# Designing a minibinder against a Methanocella acetyltransferase

A tryptophan lies at the middle of our site, its broad indole ring set among loops, with oily side chains nearby and charged ones toward the rim. It belongs to the target, an acetyltransferase from Methanocella sp. CWC-04, and the binder is a helical miniprotein of 77 residues.

Target sequence: MLQQDAGNACTYFKRRTTGIISNVLGDYYITQHMRTYILRASGMRLGKGVRIRAPMHVERPDRLTIGESSFINREVYIDNTAAPVHIGKNVIIGFRTSITTSSHDPRSRDMEGRAITIGDDVWIGACATILPGIKIGDGAVVAGGAVITKDVEPYTMVGGVPARPIKSLRDDQ

Starting binder: SEEERERAFDALVNIFDESPEVRAEIESGPSAEEIVRELRKLYRALNRGERNSPGFREALRRLRAYPPFARFLSDLD

Predicted complex (target, then binder):
């Protein structure tokens, strides 16, 4: 086990251990209520009705916010060592999607990170990759396998590697 | 039941990932806006426990009009 900060070693171990327990127990052994309780103890800010499938790998649970009624599928990986990740309400993130805020040394608090913001009502398919600094607008749809290298406009479907607009999803509610 | 709700929820959240035919209809077809709108209605209704509401049933009926959805939405009844 690597220690990142001498002044925070106890907190780091507690957060790592709590995350491991949540992942090992899996969906068949505990309810979503118990899972979110455990993850909130790690510092993760979770809105009402958030559902998370194990395993979810988060480098800094205390820098992750997930809005109400959002769903995170299994094997999602979030490297938020350098900057926070915010996920809005009613978001679906497909399995094995990767979200990365930095390529910098995670042991330095002086390193600039690039925060990632995912808006409300976003649907992200399986195996997508979200790069540092990306903003995904409300109501966007990210096709499975896409690599997001630029911000995604609200109510826009994008796909591919690198992702490009496929269709407008705006209007006519 | 809770088990039925969980099964319905699983079917919905995985639909993009497990059905190439659904992906093709959304990505290549002319109806993407309507399909996404109705999928969102189903998602929100399942989160609220409103599986039997008229709005839920209407959204489901509209989506089943697209053949790729019929067999992947059967658990939402």
């Amino acid at each position: 086990m690597l220690q990142q900060d001498a002044g925070n070693a106890c907190t780091y171990f507690k957060r790592r251990t709590t995350g491991i327990i949540s992942n090992v127990l899996g969906d068949y052994y505990i309810t979503q209520h118990m899972r979110t309780y455990i993850l909130r103890a790690s510092g993760m800010r979770l809105g009402k009705g958030v559902r998370i499938r194990a395993p979810m790998h988060v480098e800094r649970p205390d820098r992750l916010t997930i809005g109400e009624s959002s769903f995170i599928n299994r094997e999602v990986y979030i490297d938020n060592t350098a900057a926070p990740v915010h996920i809005g309400k009613n978001v679906i993130i497909g399995f094995r999607t990767s979200i990365t805020t930095s390529s910098h040394d995670p042991r330095s608090r002086d390193m600039e990170g690039r925060a990632i913001t995912i808006g409300d009502d976003v649907w992200i398919g399986a195996c997508a990759t979200i790069l540092p600094g990306i903003k995904i607008g409300d109501g966007a749809v990210v096709a499975g396998g896409a690599v997001i290298t630029k911000d995604v406009e609200p109510y826009t479907m994008v796909g591919g590697v690198p992702a490009r607009p496929i269709k407008s999803l705006r209007d006519d509610q | 039941s809770e088990e039925e709700r969980e099964r319905a929820f699983d079917a919905l959240v995985n639909i993009f990932d497990e059905s190439p035919e659904v992906r093709a209809e959304i990505e290549s077809g002319p109806s993407a806006e309507e399909i996404v709108r109705e999928l969102r209605k189903l998602y929100r209704a399942l989160n609220r426990g409103e599986r039997n509401s008229p709005g839920f049933r209407e959204a489901l009926r509209r989506l089943r009009a697209y053949p790729p959805f019929a067999r992947f939405l059967s658990d939402l009844d």

All structures and binding outcomes here are computed from modelled interfaces, and none is measured.

The tryptophan is Trp123, and all of the starting binder's first three helices reach the surface around it. Helix 1 runs past the target's Arg51, Arg53, Phe71 and Ile92, helix 2 meets its Met157, and helix 3 stretches from its Lys167 to its Ser69. Each round changes the binder and compares the result with the best design so far.

## Round 1: p.Phe16Met

With p.Phe16Met, predicted affinity increases. In helix 1, the binder's phenylalanine rests against the target's Trp123 and Val141; methionine keeps Trp123 and exchanges Val141 for Ile92. A flexible, nonpolar chain may fit this space more easily than a rigid ring.

Other contacts shift too. The binder's Glu2 meets the target's Tyr29, and its Asn47 moves a hydrogen bond from the target's Ser69 backbone to Arg51. Met16 is carried forward.

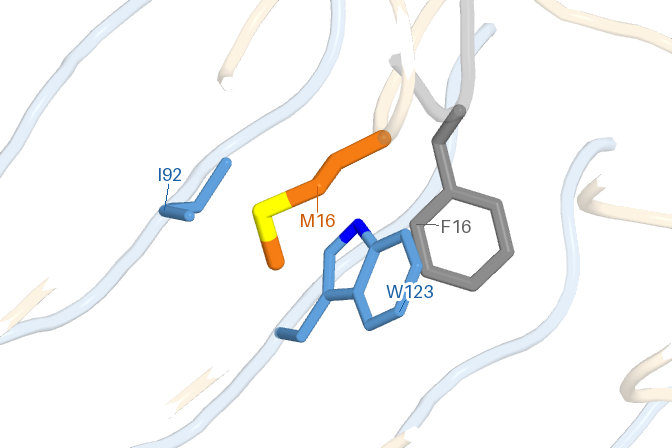
The p.Phe16Met change beside target Ile92 and Trp123, with the old binder laid onto the new pose, the old side chain gray, the new one orange and target residues blue. Dashes in these pictures mark polar contacts in a single prediction; the text goes by what most predictions agree on, which may be fewer bonds.

## Round 2: p.Arg23Glu

The p.Arg23Glu variant underperforms in silico by a wide margin, and the model cannot place it reliably on the target. Arg23, in binder helix 2, only grazes the target's Gly144, so its contacts do not explain the loss. Reversing the charge might disturb the binder itself or its attraction to the target. Arginine stays.

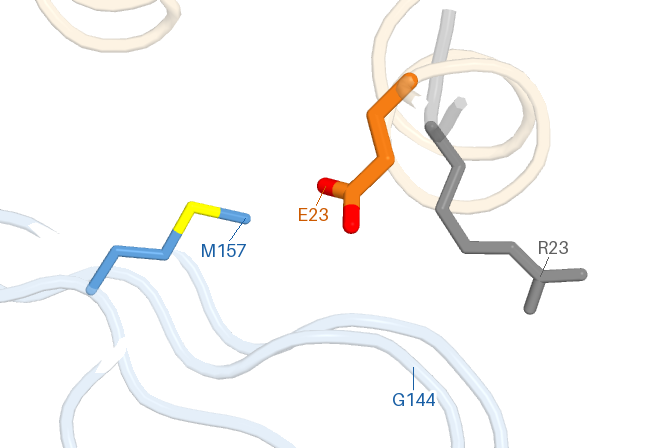
The p.Arg23Glu variant laid onto the earlier pose, with target Gly144 and Met157.

## Round 3: p.Ile26Gln

Predicted affinity decreases sharply with p.Ile26Gln, and no dependable binding arrangement emerges. The binder's Ile26, also in helix 2, lies against the target's Trp123 and Met157, while its backbone hydrogen-bonds to Lys167. Glutamine brings a polar amide to these greasy neighbours, where it probably gives up water without finding a replacement partner. We keep isoleucine.

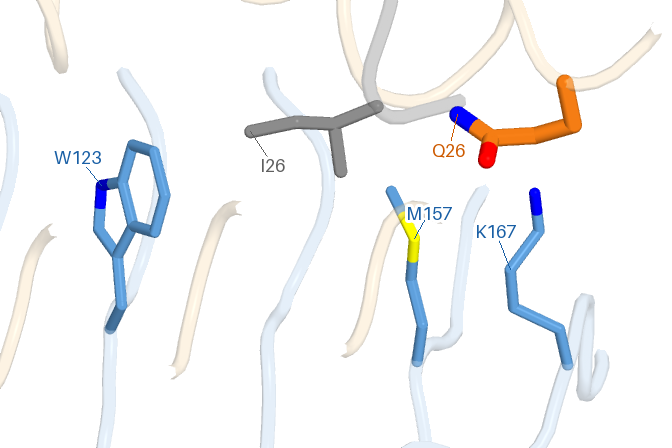
The p.Ile26Gln variant laid onto the earlier pose, with target Trp123, Met157 and Lys167.

## Round 4: p.Val13Ile and p.Asp17Asn

Together, p.Val13Ile and p.Asp17Asn greatly underperform in silico, leaving the binder's position uncertain. Both sit in helix 1. Val13 touches the target's Phe71. Asp17 hydrogen-bonds to the target's Asn73 and the backbone of Phe95 and Ala126, and nestles against Gly94 and Phe95.

One change adds a carbon and the other removes a charge. This pair alone cannot tell us which matters, and neither is kept.

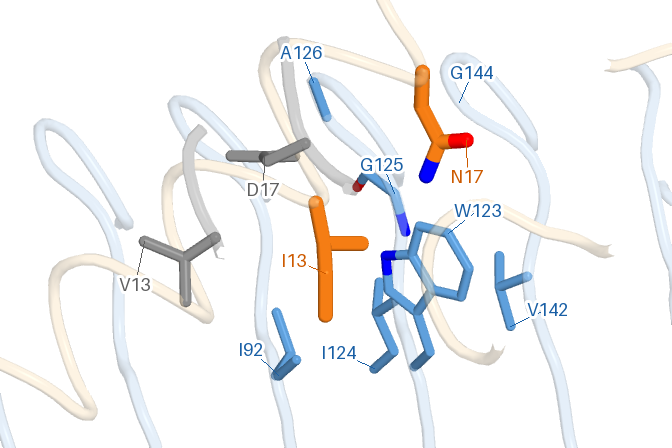
The p.Val13Ile and p.Asp17Asn variant laid onto the earlier pose, with target residues including Ile92, Trp123 and Ala126.

## Round 5: p.Asp17Asn and p.Arg23Glu

Combining p.Asp17Asn with p.Arg23Glu causes a large decrease in predicted affinity, with no trustworthy complex to inspect. The changes alter the binder's hydrogen-bonding group at the target's Asn73 and its light touch on Gly144. Since Glu23 is already very costly alone, we learn little about Asn17, and the pair is dropped.

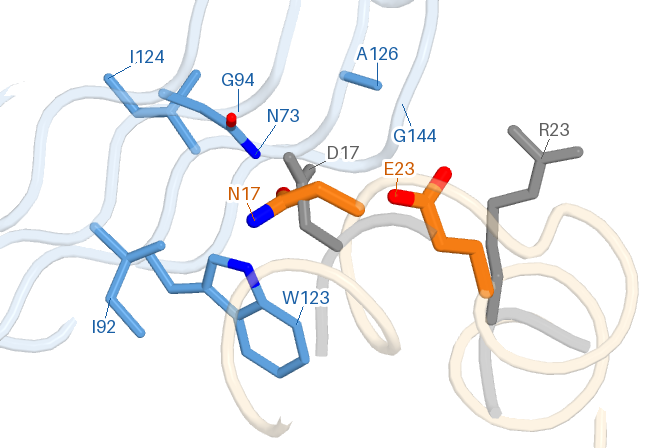
The p.Asp17Asn and p.Arg23Glu changes, with target residues including Asn73, Gly94, Ala126 and Gly144.

## Round 6: p.Glu6Ile and p.Arg23Ala

A variant carrying p.Glu6Ile and p.Arg23Ala underperforms heavily in silico and has no well-defined placement. In helix 1, the binder's Glu6 forms a salt bridge with the target's Arg51, which isoleucine cannot make. Alanine removes the charge and most of the side chain near the target's Gly144. Either loss could be responsible, so both original residues remain.

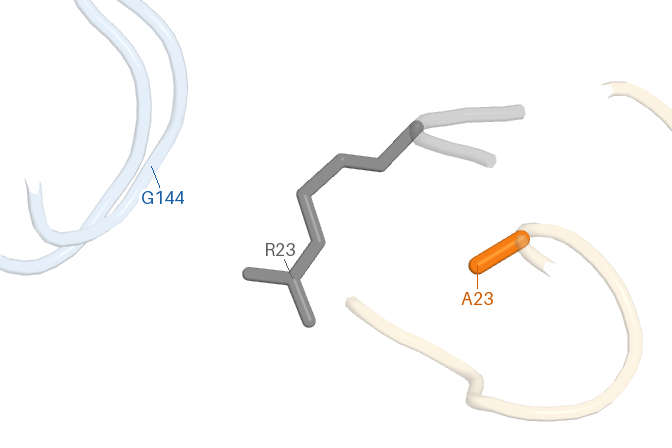
The p.Arg23Ala change near target Gly144, with the variant laid onto the earlier pose.

## Round 7: p.Gly29Leu

For p.Gly29Leu, predicted affinity decreases steeply, and the modelled docking becomes unreliable. Gly29 lies in the binder loop between helices 2 and 3, where its backbone hydrogen-bonds to the target's Lys167. Glycine can adopt backbone angles that strain other residues, so leucine may distort the turn that presents this bond. Glycine is retained.

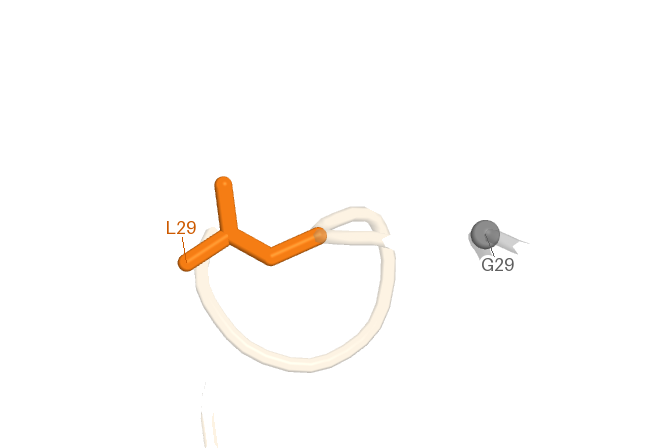
The p.Gly29Leu variant laid onto the earlier pose, with no target residue close enough to draw.

## Round 8: p.Asp10Gln and p.Val13Lys

The pairing of p.Asp10Gln and p.Val13Lys strongly underperforms in silico, yielding no convincing arrangement. On binder helix 1, Asp10 makes a salt bridge with the target's Arg53, and Val13 leans on its Phe71. Glutamine removes the negative charge, while lysine puts a positive one at a nonpolar contact near target arginines. Both are plausible costs that we cannot separate, and both changes are discarded.

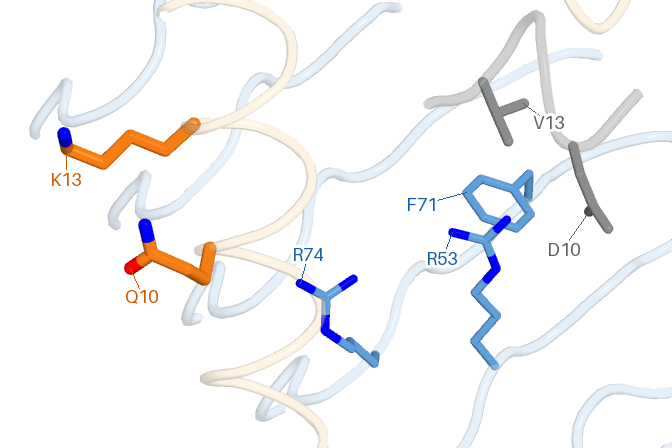
The p.Asp10Gln and p.Val13Lys variant laid onto the earlier pose, with target Arg53, Phe71 and Arg74.

## Round 9: p.Leu39Glu

Introducing p.Leu39Glu brings a large decrease in predicted affinity, and the model finds no secure position for the binder. Leu39 projects from binder helix 3 onto the target's Trp123. Leucine is a natural partner for an indole ring, whereas a carboxylate is probably expensive to pull out of water here. Leucine stays.

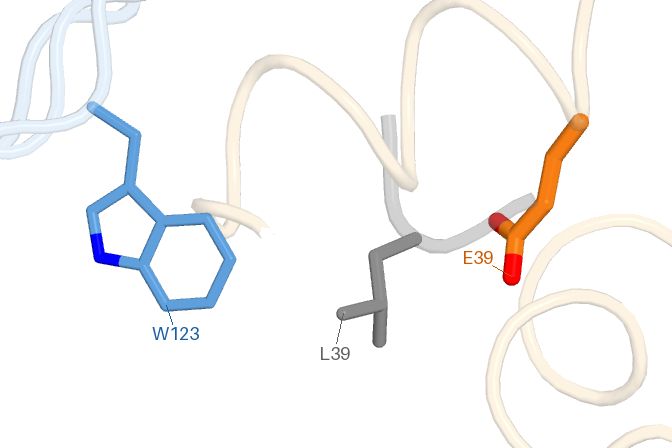
The p.Leu39Glu variant laid onto the earlier pose, with target Trp123.

## Round 10: p.Phe9Asp

With p.Phe9Asp the design underperforms severely in silico, and its orientation on the target is unresolved. Phe9, in binder helix 1, lies against the target's Arg51 and Phe71. An acid might seem a good match for arginine, but an aromatic ring can cover both its flat guanidinium group and a neighbouring ring. Short, charged aspartate probably cannot replace that surface, and it is not kept.

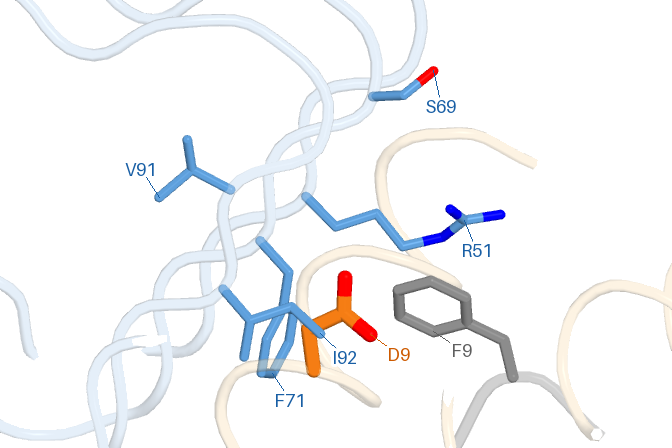
The p.Phe9Asp variant laid onto the earlier pose, with target residues including Arg51, Phe71 and Ile92.

## Round 11: p.Glu6Leu and p.Arg40Tyr

Predicted affinity decreases greatly when p.Glu6Leu accompanies p.Arg40Tyr, and no credible complex results. Leucine removes the binder's salt bridge to the target's Arg51. Arg40, in binder helix 3, lies against the target's Gly139 and hydrogen-bonds to the backbone there and at Asp121, a job that tyrosine's lone hydroxyl is unlikely to reproduce.

As in round 6, the change at position 6 has a companion, so its own cost is unknown. Neither change goes forward.

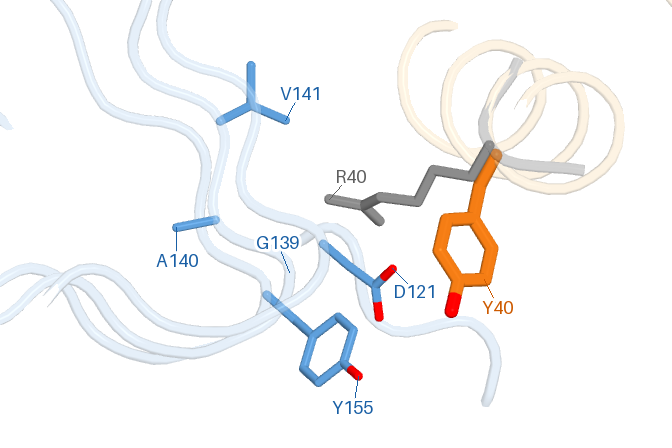
The p.Arg40Tyr change, with the variant laid onto the earlier pose and target residues including Asp121, Gly139 and Val141.

## Round 12: p.Ile26Trp and p.Arg37Lys

The variant with p.Ile26Trp and p.Arg37Lys underperforms by a long way in silico and cannot be positioned with certainty. Tryptophan is largely nonpolar, but may be too bulky for the space Ile26 fills beside the target's Trp123 and Met157. In binder helix 3, Arg37 forms a salt bridge with the target's Asp171; lysine preserves the charge with a different reach and geometry. Crowding is a reasonable but untested explanation, and we drop both changes.

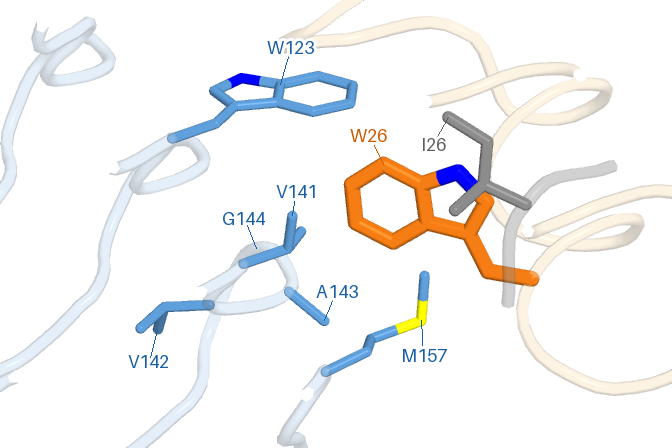
The p.Ile26Trp and p.Arg37Lys variant around position 26, with target residues including Trp123, Val141 and Met157.

## Round 13: p.Val13Ile and p.Glu25Leu

Together, p.Val13Ile and p.Glu25Leu outperform the best design so far in silico. Where the binder's Val13 touches only the target's Phe71, isoleucine also reaches Ile92. Position 25, in helix 2, makes no lasting target contact with either side chain, and the binder's Glu27 loses contact with the target's Met157.

Fuller nonpolar packing at position 13 is a plausible cause, but Leu25 could contribute indirectly, and neither is tested alone. Ile13's presence here also points suspicion at Asn17 in round 4. Both changes are carried forward with Met16.

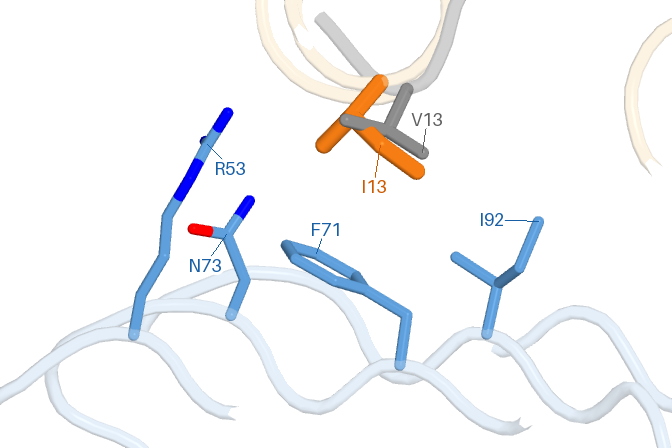
The p.Val13Ile change with target Arg53, Phe71, Asn73 and Ile92.

## Round 14: p.Phe9Tyr and p.Ile26Leu

Predicted affinity decreases with p.Phe9Tyr and p.Ile26Leu. The binder's Tyr9 keeps phenylalanine's contacts with the target's Arg51 and Phe71. Leu26 still meets the target's Met157 and restores a backbone hydrogen bond to Lys167 that Ile26 now lacks, but it loses Trp123. The binder's Asn47 also loses its bond to Arg51.

Isoleucine's branching may suit the space beside Trp123 better, although the tyrosine hydroxyl could share the blame. We keep Phe9 and Ile26.

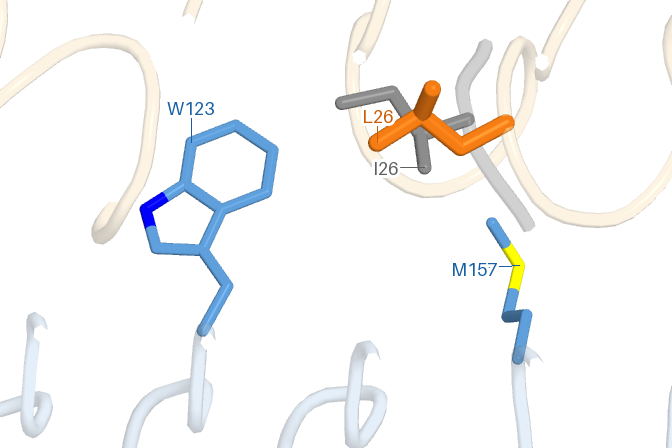
The p.Ile26Leu change with target Trp123 and Met157.

## Round 15: p.Glu18Ile

The p.Glu18Ile variant markedly underperforms in silico, a large loss. Glu18, in binder helix 1, forms a salt bridge with the target's Arg74 and rests on Phe95; isoleucine holds neither contact.

Elsewhere, the binder's Asp17 stops lying against Phe95, its Asn47 loses the bond to Arg51, and its Glu27 shifts from the target's Ala143 to Met157. The long acidic side chain seems to help seat the helix, and it stays.

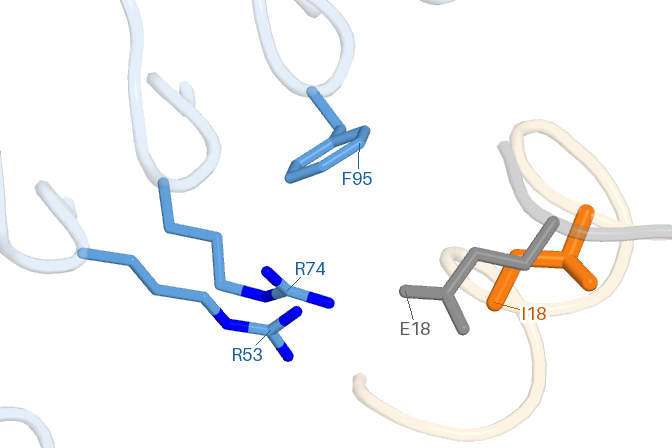
The p.Glu18Ile change with target Arg53, Arg74 and Phe95.

## Round 16: p.Asp17Asn

On its own, p.Asp17Asn produces a large decrease in predicted affinity. The binder's Asp17 hydrogen-bonds to the target's Asn73 and Phe95 backbone and fits against Gly94 and Phe95. Asparagine keeps only the Gly94 contact.

The two side chains are almost the same size, but aspartate accepts hydrogen bonds at both oxygens, while asparagine replaces one with a donor. The site probably needs the charged acceptor, which would also account for round 4. Aspartate remains.

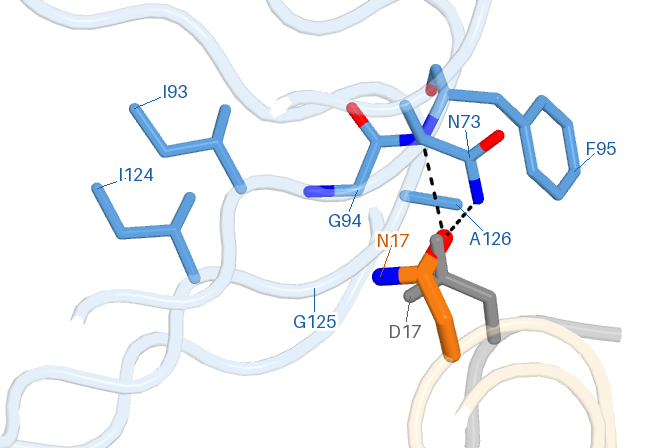
The p.Asp17Asn change with target residues including Asn73, Gly94, Phe95 and Ala126.

## Round 17: p.Ala24Arg

With p.Ala24Arg, predicted affinity is essentially unchanged. Neither side chain at this position in binder helix 2 engages the target persistently, which may be why there is room for arginine. The binder's Arg5 no longer sits near the like charge of the target's Arg51, but no clear benefit follows. Alanine is kept.

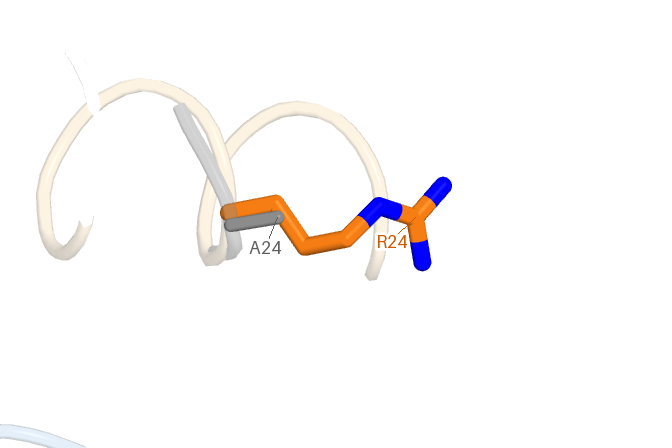
The p.Ala24Arg change, with no target residue close enough to draw.

## The final design

The best design overall comes from round 13 and carries p.Val13Ile, p.Phe16Met and p.Glu25Leu. Its predicted affinity is much higher than that of the starting binder, and its interface is modelled with confidence.

Final binder: SEEERERAFDALINIMDESPEVRALIESGPSAEEIVRELRKLYRALNRGERNSPGFREALRRLRAYPPFARFLSDLD

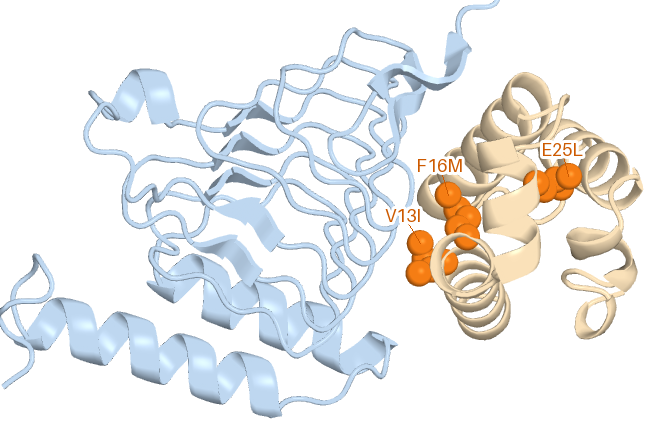
The whole final complex, with the target pale blue, the binder pale orange and side chains that differ from the start as orange spheres.

## What this target wants from a binder

The predictions favor well-fitted nonpolar side chains at the centre. Binder Met16, Ile26 and Leu39 surround the target's Trp123, Ile13 spans its Phe71 and Ile92, and an aromatic ring at position 9 covers its Arg51 and Phe71. Polar or charged replacements at positions 9, 26 and 39 are to be avoided.

Around that centre, they favor acids on helix 1, most clearly Asp17 for the target's Asn73 and Phe95 backbone and Glu18 for its Arg74. The salt bridges of binder Glu6, Asp10 and Arg37, and the backbone bonds made by Arg40, also look worth preserving, though these positions are only changed in pairs.

Finally, the predictions favor keeping glycine in the binder's turn at position 29 and avoiding glutamate at position 23, despite that position's slight contact. Position 24 tolerates arginine, but at the interface even a change as modest as aspartate to asparagine can carry a large predicted cost.